# Side-chain requirements for a nanobody against a BrnT family toxin

The site on this BrnT family toxin from Archaeoglobaceae posed a mixed chemical problem. Acidic and basic side chains lay among hydrophobic ones on strands and helices, so a binder had to cover nonpolar surface while accommodating charges of both signs. All structures and outcomes here were computed, and none was measured.

Target sequence: MHYWEEIELIYDDETLNHIVKHNVTIEEVIHVLKHSKKIATKLKEDCYAIIGEYYGRCLALILTREKGNRFILRTARDCNEREKRRYRGKYRK

Starting nanobody: EVQLLESGGGLVQPGGSLRLSCAASGRASSVRIMGWFRQAPGKGREFVATINRIDDSTYYGDSVKGRFTISRDNSKNTAYLQMNSLRAEDTAVYYCAASGRYIVGRPASEDLYYWGQGTQVTVSS

Folding the sequences together gives this model.
Amino acid sequence: MHYWEEIELIYDDETLNHIVKHNVTIEEVIHVLKHSKKIATKLKEDCYAIIGEYYGRCLALILTREKGNRFILRTARDCNEREKRRYRGKYRK
Amino acid sequence: EVQLLESGGGLVQPGGSLRLSCAASGRASSVRIMGWFRQAPGKGREFVATINRIDDSTYYGDSVKGRFTISRDNSKNTAYLQMNSLRAEDTAVYYCAASGRYIVGRPASEDLYYWGQGTQVTVSS
């Protein structure tokens, strides 16, 4: 999948409660998907890590693919130091 | 567990307006997305509009954007579809649909768990 801006994103209240524990809002997640330059990594079958930024905040999103362009948000958190270096190395920020 | 009841369908002349209502009952407080699909004779179900119950985010199908407006009244667990500038090609059975999950983007019909029985809208002179 190379059109992350056009995916159908699905989540529930349990996911919302989980990302709140990381101080991440759904608005930040949507911004990363729709508007950020991104690094996508396949973690395992139908499971992806998306690294992007929300106004300088590096975020890592974990998505699982259900079918076609339909993805479930599993969690979102701040990038760790390796992820930050990878992102900034690719995009020179 | 959630029941959806549509109303407001009928016969209208081209250029006219109708307002559809969809009331949710049962465990209606668990609904996060409400919306409308339609099915014309010989065609599959076409996405019309959805609204997020929490933040009022809306999505529209390309064929209705600018003419139809979806809204909601949470105190009544009801979604409304205001249909203006109706055309013959808007003739269809309109189904209310809902989900207990949040959906960002245009949903497929398979993403909606709850469905109404449908209400007929006919646009004819």

Residues are numbered sequentially along each chain, not by an antibody scheme, and belong to the binder unless assigned to the target. In the starting model, Tyr102 and Val104 of the CDR3 loop formed backbone hydrogen bonds with target Tyr11 and Leu9. Arg32, Arg101 and Asp111 formed salt bridges with target Asp13, Glu66 and Arg70, respectively. Each mutant was built from, and compared with, the best design so far, called the template.

## Y102E and V104L

For Y102E with V104L, predicted binding was greatly weakened. In the template, Tyr102 lay against target Tyr11, Asp12, Asp13 and Leu16, and Val104 against target Leu9 and Ile30. The mutant could not be placed reliably. The two target aspartates may have repelled the glutamate, although the mutations were not separated.

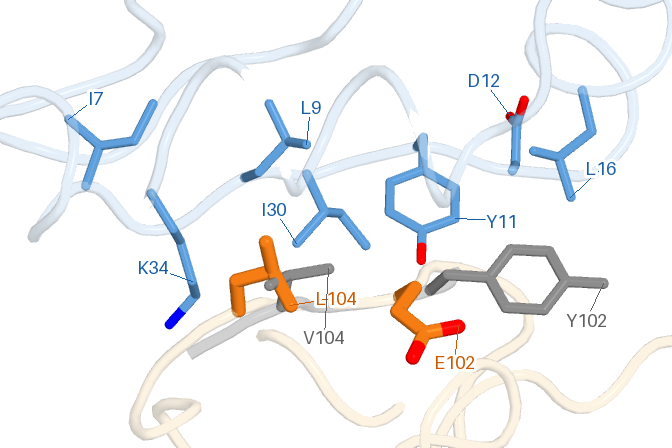
Y102E and V104L near target Leu9, Tyr11, Asp12, Leu16 and Ile30, with old side chains gray, new ones orange and target residues blue. Throughout, dashed lines are the polar contacts of just the one model drawn; a bond that most other predictions lack is treated as absent in the text.

## D56G

Our model suggested that D56G enhanced recognition of the target. Neither residue at this CDR2 position made a lasting target contact, so the contacts did not explain the gain. The mutant became the template.

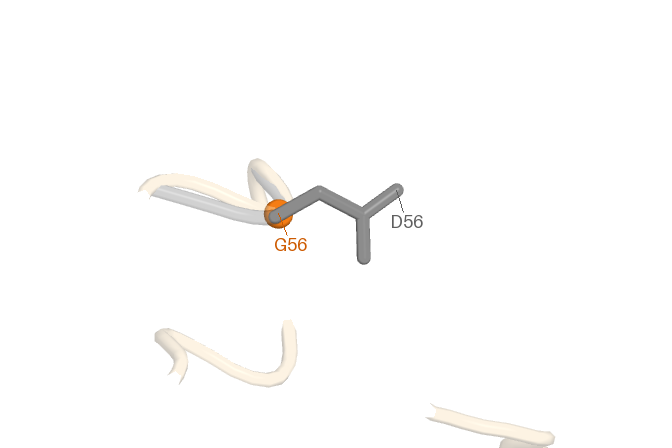
D56G, with no target residue close enough to draw.

## A108L

The A108L mutant's predicted affinity seemed about the same as the template's. Alanine and the larger leucine at this CDR3 position both only grazed target Glu8 and Arg70. A salt bridge appeared between Glu110 and target Lys67, but the mutation was not kept.

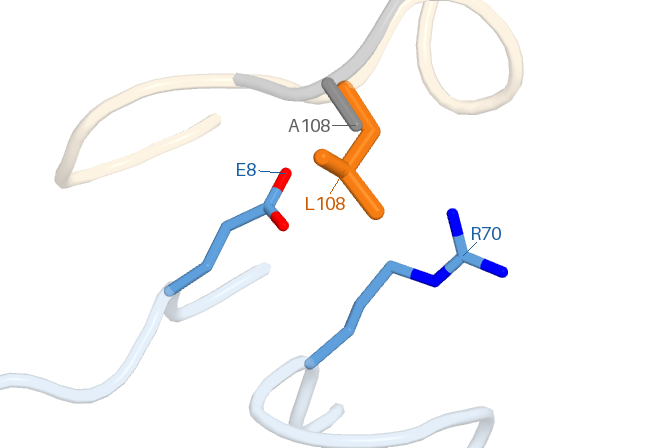
A108L beside target Glu8 and Arg70.

## Y102F and P107Y

Pairing Y102F with P107Y sharply weakened predicted binding, and no dependable pose emerged. Phenylalanine lacks the hydroxyl with which Tyr102 probably hydrogen-bonded to target Asp13. Pro107 had scarcely reached target Glu8, but its ring may have shaped CDR3. Either loss could have been responsible.

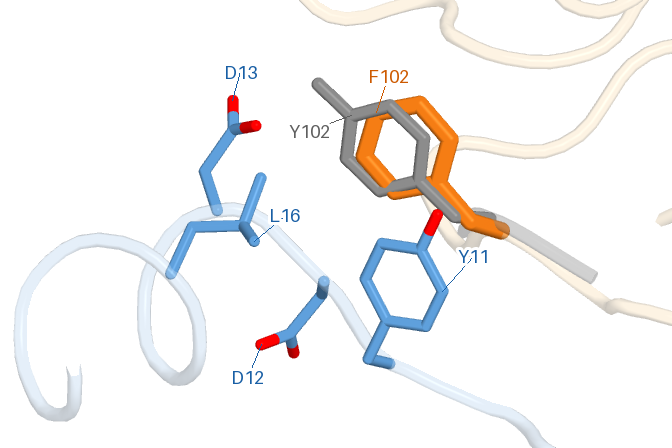
Y102F beside target Tyr11, Asp12, Asp13 and Leu16.

## R53W and I54N

Modelling suggested that R53W with I54N enhanced recognition. Neither original CDR2 residue had engaged the target steadily, nor did Trp53, but Asn54 packed against target Leu16. Target Tyr11 gained a hydrogen bond from Asn52 and packing from Val104, while Tyr102 lost its packing against target Asp13. The pair may have seated CDR2 more closely, and both mutations entered the template.

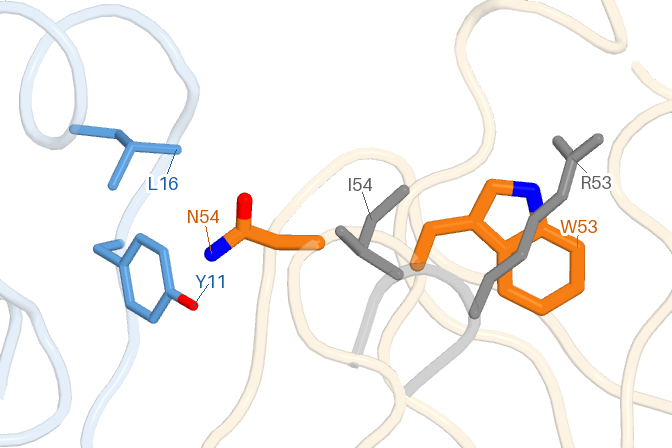
R53W and I54N with target Tyr11 and Leu16.

## A108L on the updated template

With A108L, computed affinity again appeared essentially unchanged. Leucine, like alanine, merely brushed target Glu8, so its extra carbons apparently found little to cover. The template retained alanine.

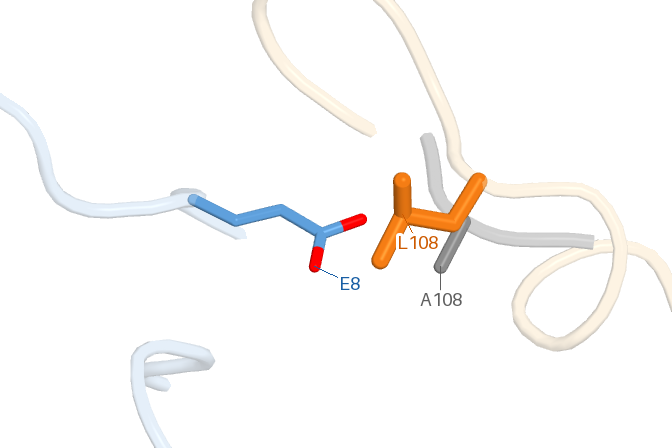
A108L beside target Glu8.

## E110R

The prediction for E110R was binding about equal to the template's. Glu110 in CDR3 had only skimmed target Arg70. Arginine formed a salt bridge with target Glu8 but sat near the like charge of target Arg70, and Ile103 lost its packing against target Glu8. These effects may have cancelled, and the mutation was dropped.

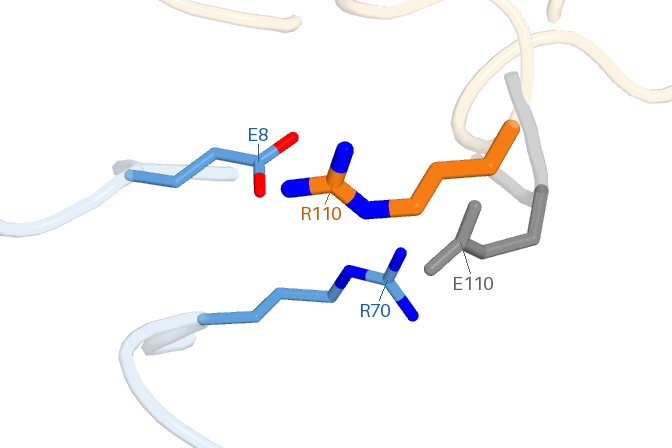
E110R with target Glu8 and Arg70.

## N52W and A108N

Our model indicated that N52W with A108N hindered recognition. Trp52 in CDR2 replaced a hydrogen bond to target Tyr11 with packing. Position 108 remained at the fringe of target Glu8, against which Ile103 no longer packed. Bulk may have been a poor substitute for the polar contact, although N52W was not tested alone.

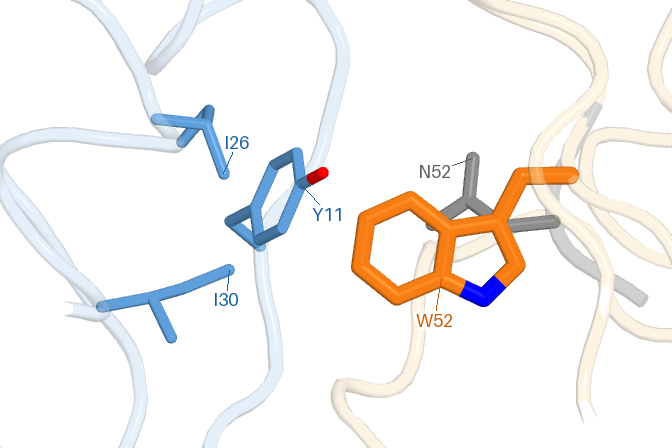
N52W near target Tyr11, Ile26 and Ile30.

## A108L and D111E

The mutant combining A108L and D111E had a higher predicted affinity than the template. Leu108 now rested against target Arg70. Glu111 kept the salt bridge to that arginine, lying near target Glu66 instead of Glu8. Arg106 gained a backbone hydrogen bond to target Arg70, and Glu110 a salt bridge with target Lys67.

Because A108L alone had been neutral, the longer acid at 111 probably made the difference, either by itself or together with the leucine. Both mutations were carried forward.

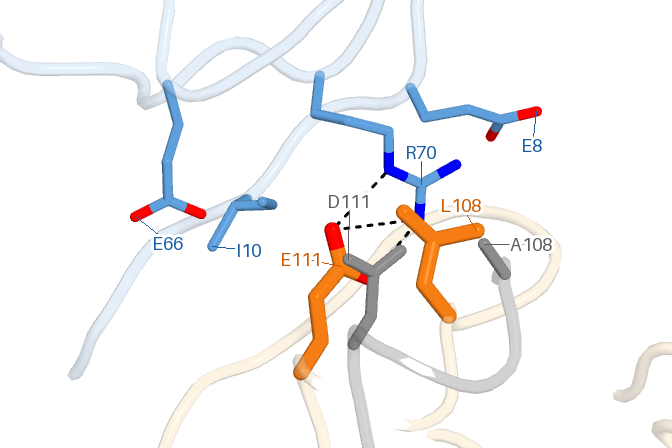
A108L and D111E with target Glu8, Ile10, Glu66 and Arg70.

## N54S

N54S weakened predicted binding relative to the new template. Asn54 had lightly touched target Tyr11, Leu16 and Ile26, whereas the shorter serine held no steady contact. Even these marginal contacts thus appeared to contribute.

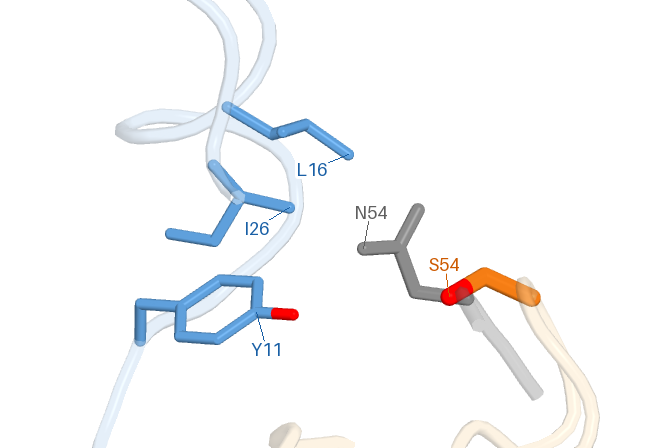
N54S near target Tyr11, Leu16 and Ile26.

## N54L and E111Q

The model suggested that N54L with E111Q severely hindered recognition, and it gave no trustworthy pose. Leucine removed the amide beside target Tyr11, Leu16 and Ile26, while glutamine removed the charge that paired with target Arg70. Loss of that salt bridge was a plausible cause, but it was not isolated.

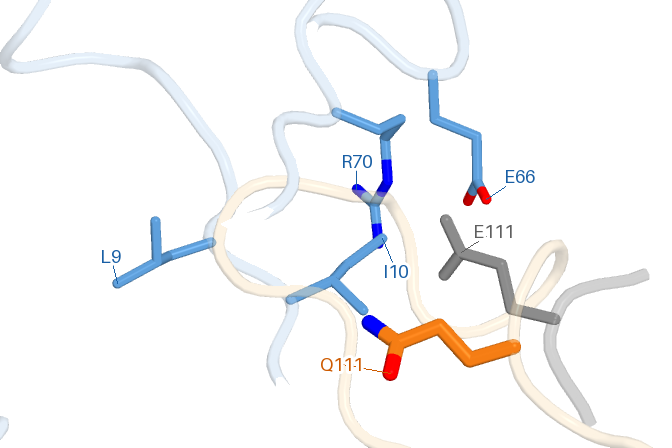
E111Q laid onto the template's pose, with target Leu9, Ile10, Glu66 and Arg70.

## R101V and L108E

With R101V and L108E, expected affinity was far below the template's. Val101 in CDR3 still packed against target Ile10 but could not replace the salt bridge to target Glu66. Glu108 hardly reached target Arg70 despite their opposite charges, and Arg106 lost its hydrogen bond there. Both mutations may have contributed.

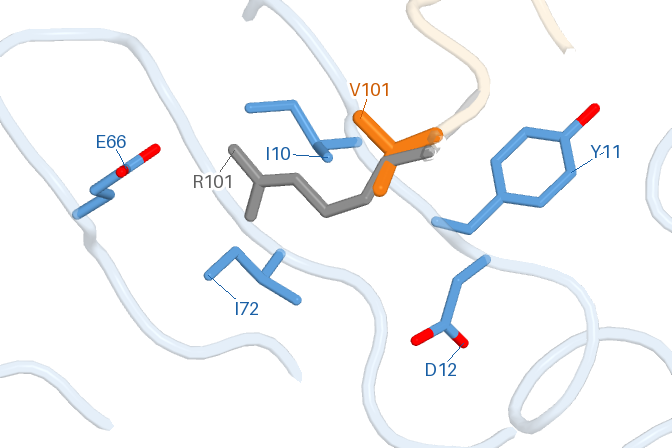
R101V among target Ile10, Tyr11, Asp12, Glu66 and Ile72.

## R101N and L108Y

Predicted binding fell steeply for R101N with L108Y. Asn101 likewise kept contact with target Ile10 and lost the bridge to target Glu66. Tyr108 gave up leucine's packing against target Arg70, and the links from Arg106 and Glu110 to the target also disappeared. A neutral polar group seemed unable to replace arginine, though the second mutation clouded that reading.

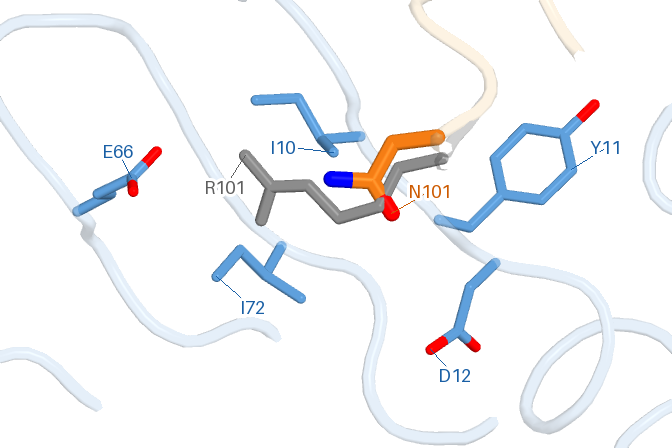
R101N among target Ile10, Tyr11, Asp12, Glu66 and Ile72.

## R32E and G105Y

According to the model, R32E with G105Y strongly hindered recognition, leaving the binder's placement uncertain. R32E reversed the CDR1 charge that had paired with target Asp13. G105Y put a large ring where glycine had just skirted target Glu8. Repulsion, crowding or altered loop geometry could each have mattered.

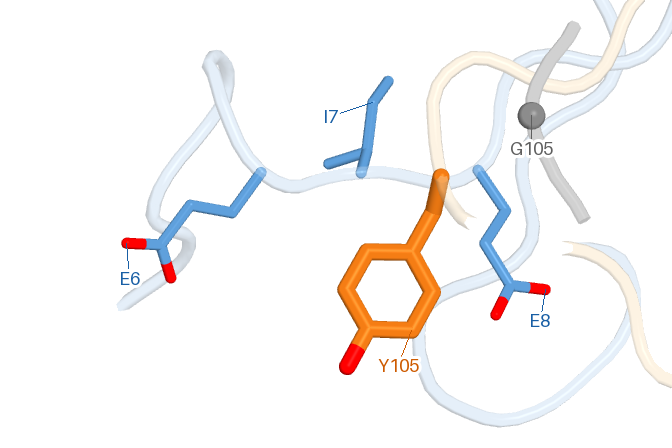
G105Y beside target Glu6, Ile7 and Glu8.

## R32P

The R32P mutant's computed affinity was much lower than the template's. Arg32 had both packed against and paired with target Asp13, whereas proline made no persistent contact. Arg106 and Leu108 also lost their hold on target Arg70. This pointed to an important salt bridge, although proline may additionally have distorted CDR1.

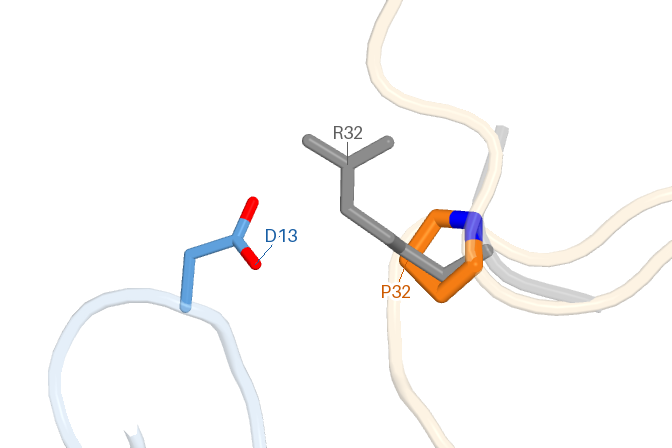
R32P with target Asp13.

## R101L

R101L alone greatly weakened predicted binding. Leucine preserved the packing against target Ile10, and the only contact lost was the salt bridge with target Glu66. This was the clearest indication that position 101 needed arginine's charged tip as well as its hydrocarbon stem.

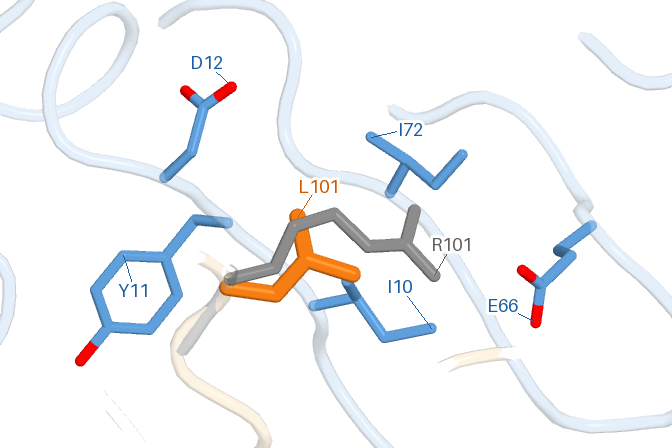
R101L among target Ile10, Tyr11, Asp12, Glu66 and Ile72.

## V104W

Our model suggested that V104W hindered recognition. Tryptophan kept the backbone hydrogen bond with target Leu9 and the contact with target Ile30, but packed against target Lys34 instead of Leu9. A new backbone hydrogen bond from Arg106 to target Glu8 did not compensate. Compact valine apparently fitted this hydrophobic patch better.

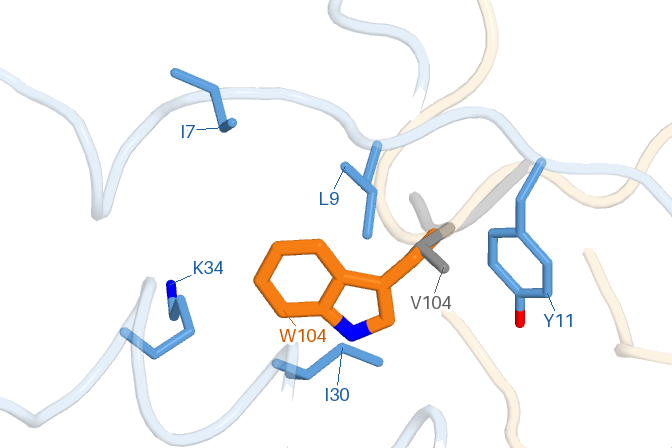
V104W near target Ile7, Leu9, Tyr11, Ile30 and Lys34.

## R101M and I103V

Modelled affinity was far lower with R101M and I103V. Met101 lay along target Ile10, Tyr11 and Asp12 but offered no charge to target Glu66. The shorter Val103 loosened the packing against target Ile10, and contacts with target Lys67 and Arg70 were lost elsewhere in CDR3. As with the other replacements of Arg101, packing did not seem to make up for the salt bridge.

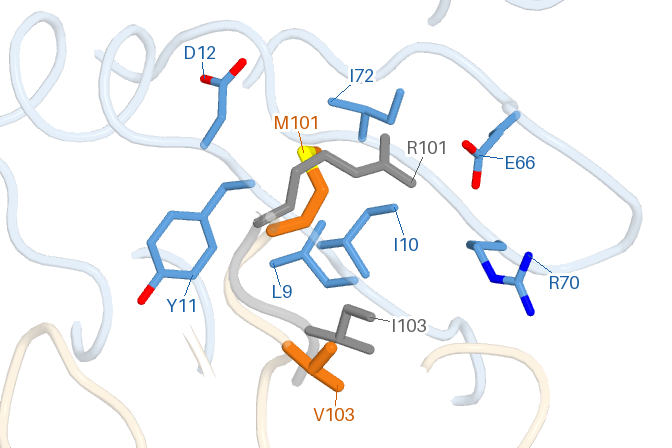
R101M and I103V with target Leu9, Ile10, Tyr11, Asp12 and Glu66.

## N54S and Y102R

For N54S with Y102R, predicted binding was greatly weakened, and the binder took a different pose. Ser54 had no steady partner, and Arg102 only grazed target Arg74, abandoning tyrosine's contacts with target Tyr11, Asp12, Asp13 and Leu16. N54S alone had cost less, which implicated Y102R in the further decline.

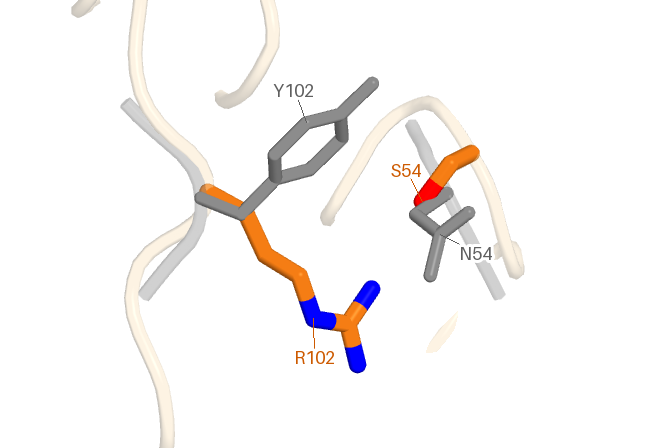
Y102R and N54S, with the old binder laid onto the new pose and no target residue close enough to draw.

## The best design and what the target favored

The best design carried R53W, I54N, D56G, A108L and D111E. It was predicted to bind far better than the starting nanobody, and its interface was modelled with confidence.

Final sequence: EVQLLESGGGLVQPGGSLRLSCAASGRASSVRIMGWFRQAPGKGREFVATINWNDGSTYYGDSVKGRFTISRDNSKNTAYLQMNSLRAEDTAVYYCAASGRYIVGRPLSEELYYWGQGTQVTVSS

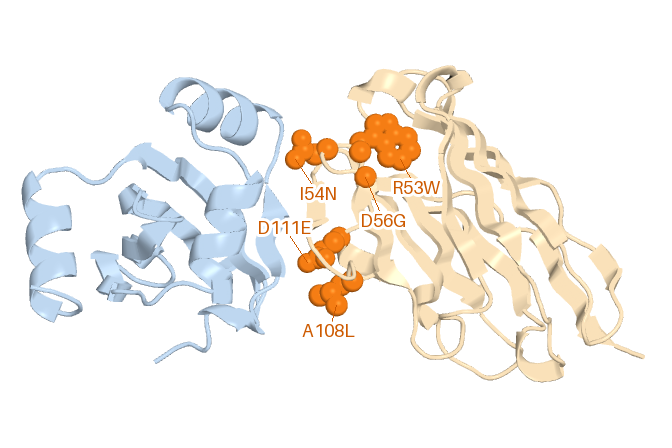
The final complex, with the target pale blue, the binder pale orange and side chains that differ from the start as orange spheres.

The predictions favored a CDR3 that paired its backbone with target Leu9 and Tyr11, carrying tyrosine at 102 for packing and hydrogen bonding and a compact hydrophobic valine at 104. Around this core they favored matched charges: arginine at 101 for target Glu66, arginine at 32 for target Asp13, and glutamate at 111, accompanied by leucine at 108, for target Arg70. In CDR2, the preferred combination had asparagines at 52 and 54, tryptophan at 53 and glycine at 56, although the last two made no steady contact.

Single mutations argued against leucine at 101, proline at 32, tryptophan at 104 and serine at 54. Every uncharged replacement of Arg101 fared poorly. The predictions also disfavored replacing Tyr102 or neutralizing Glu111, though that evidence came only from paired mutations.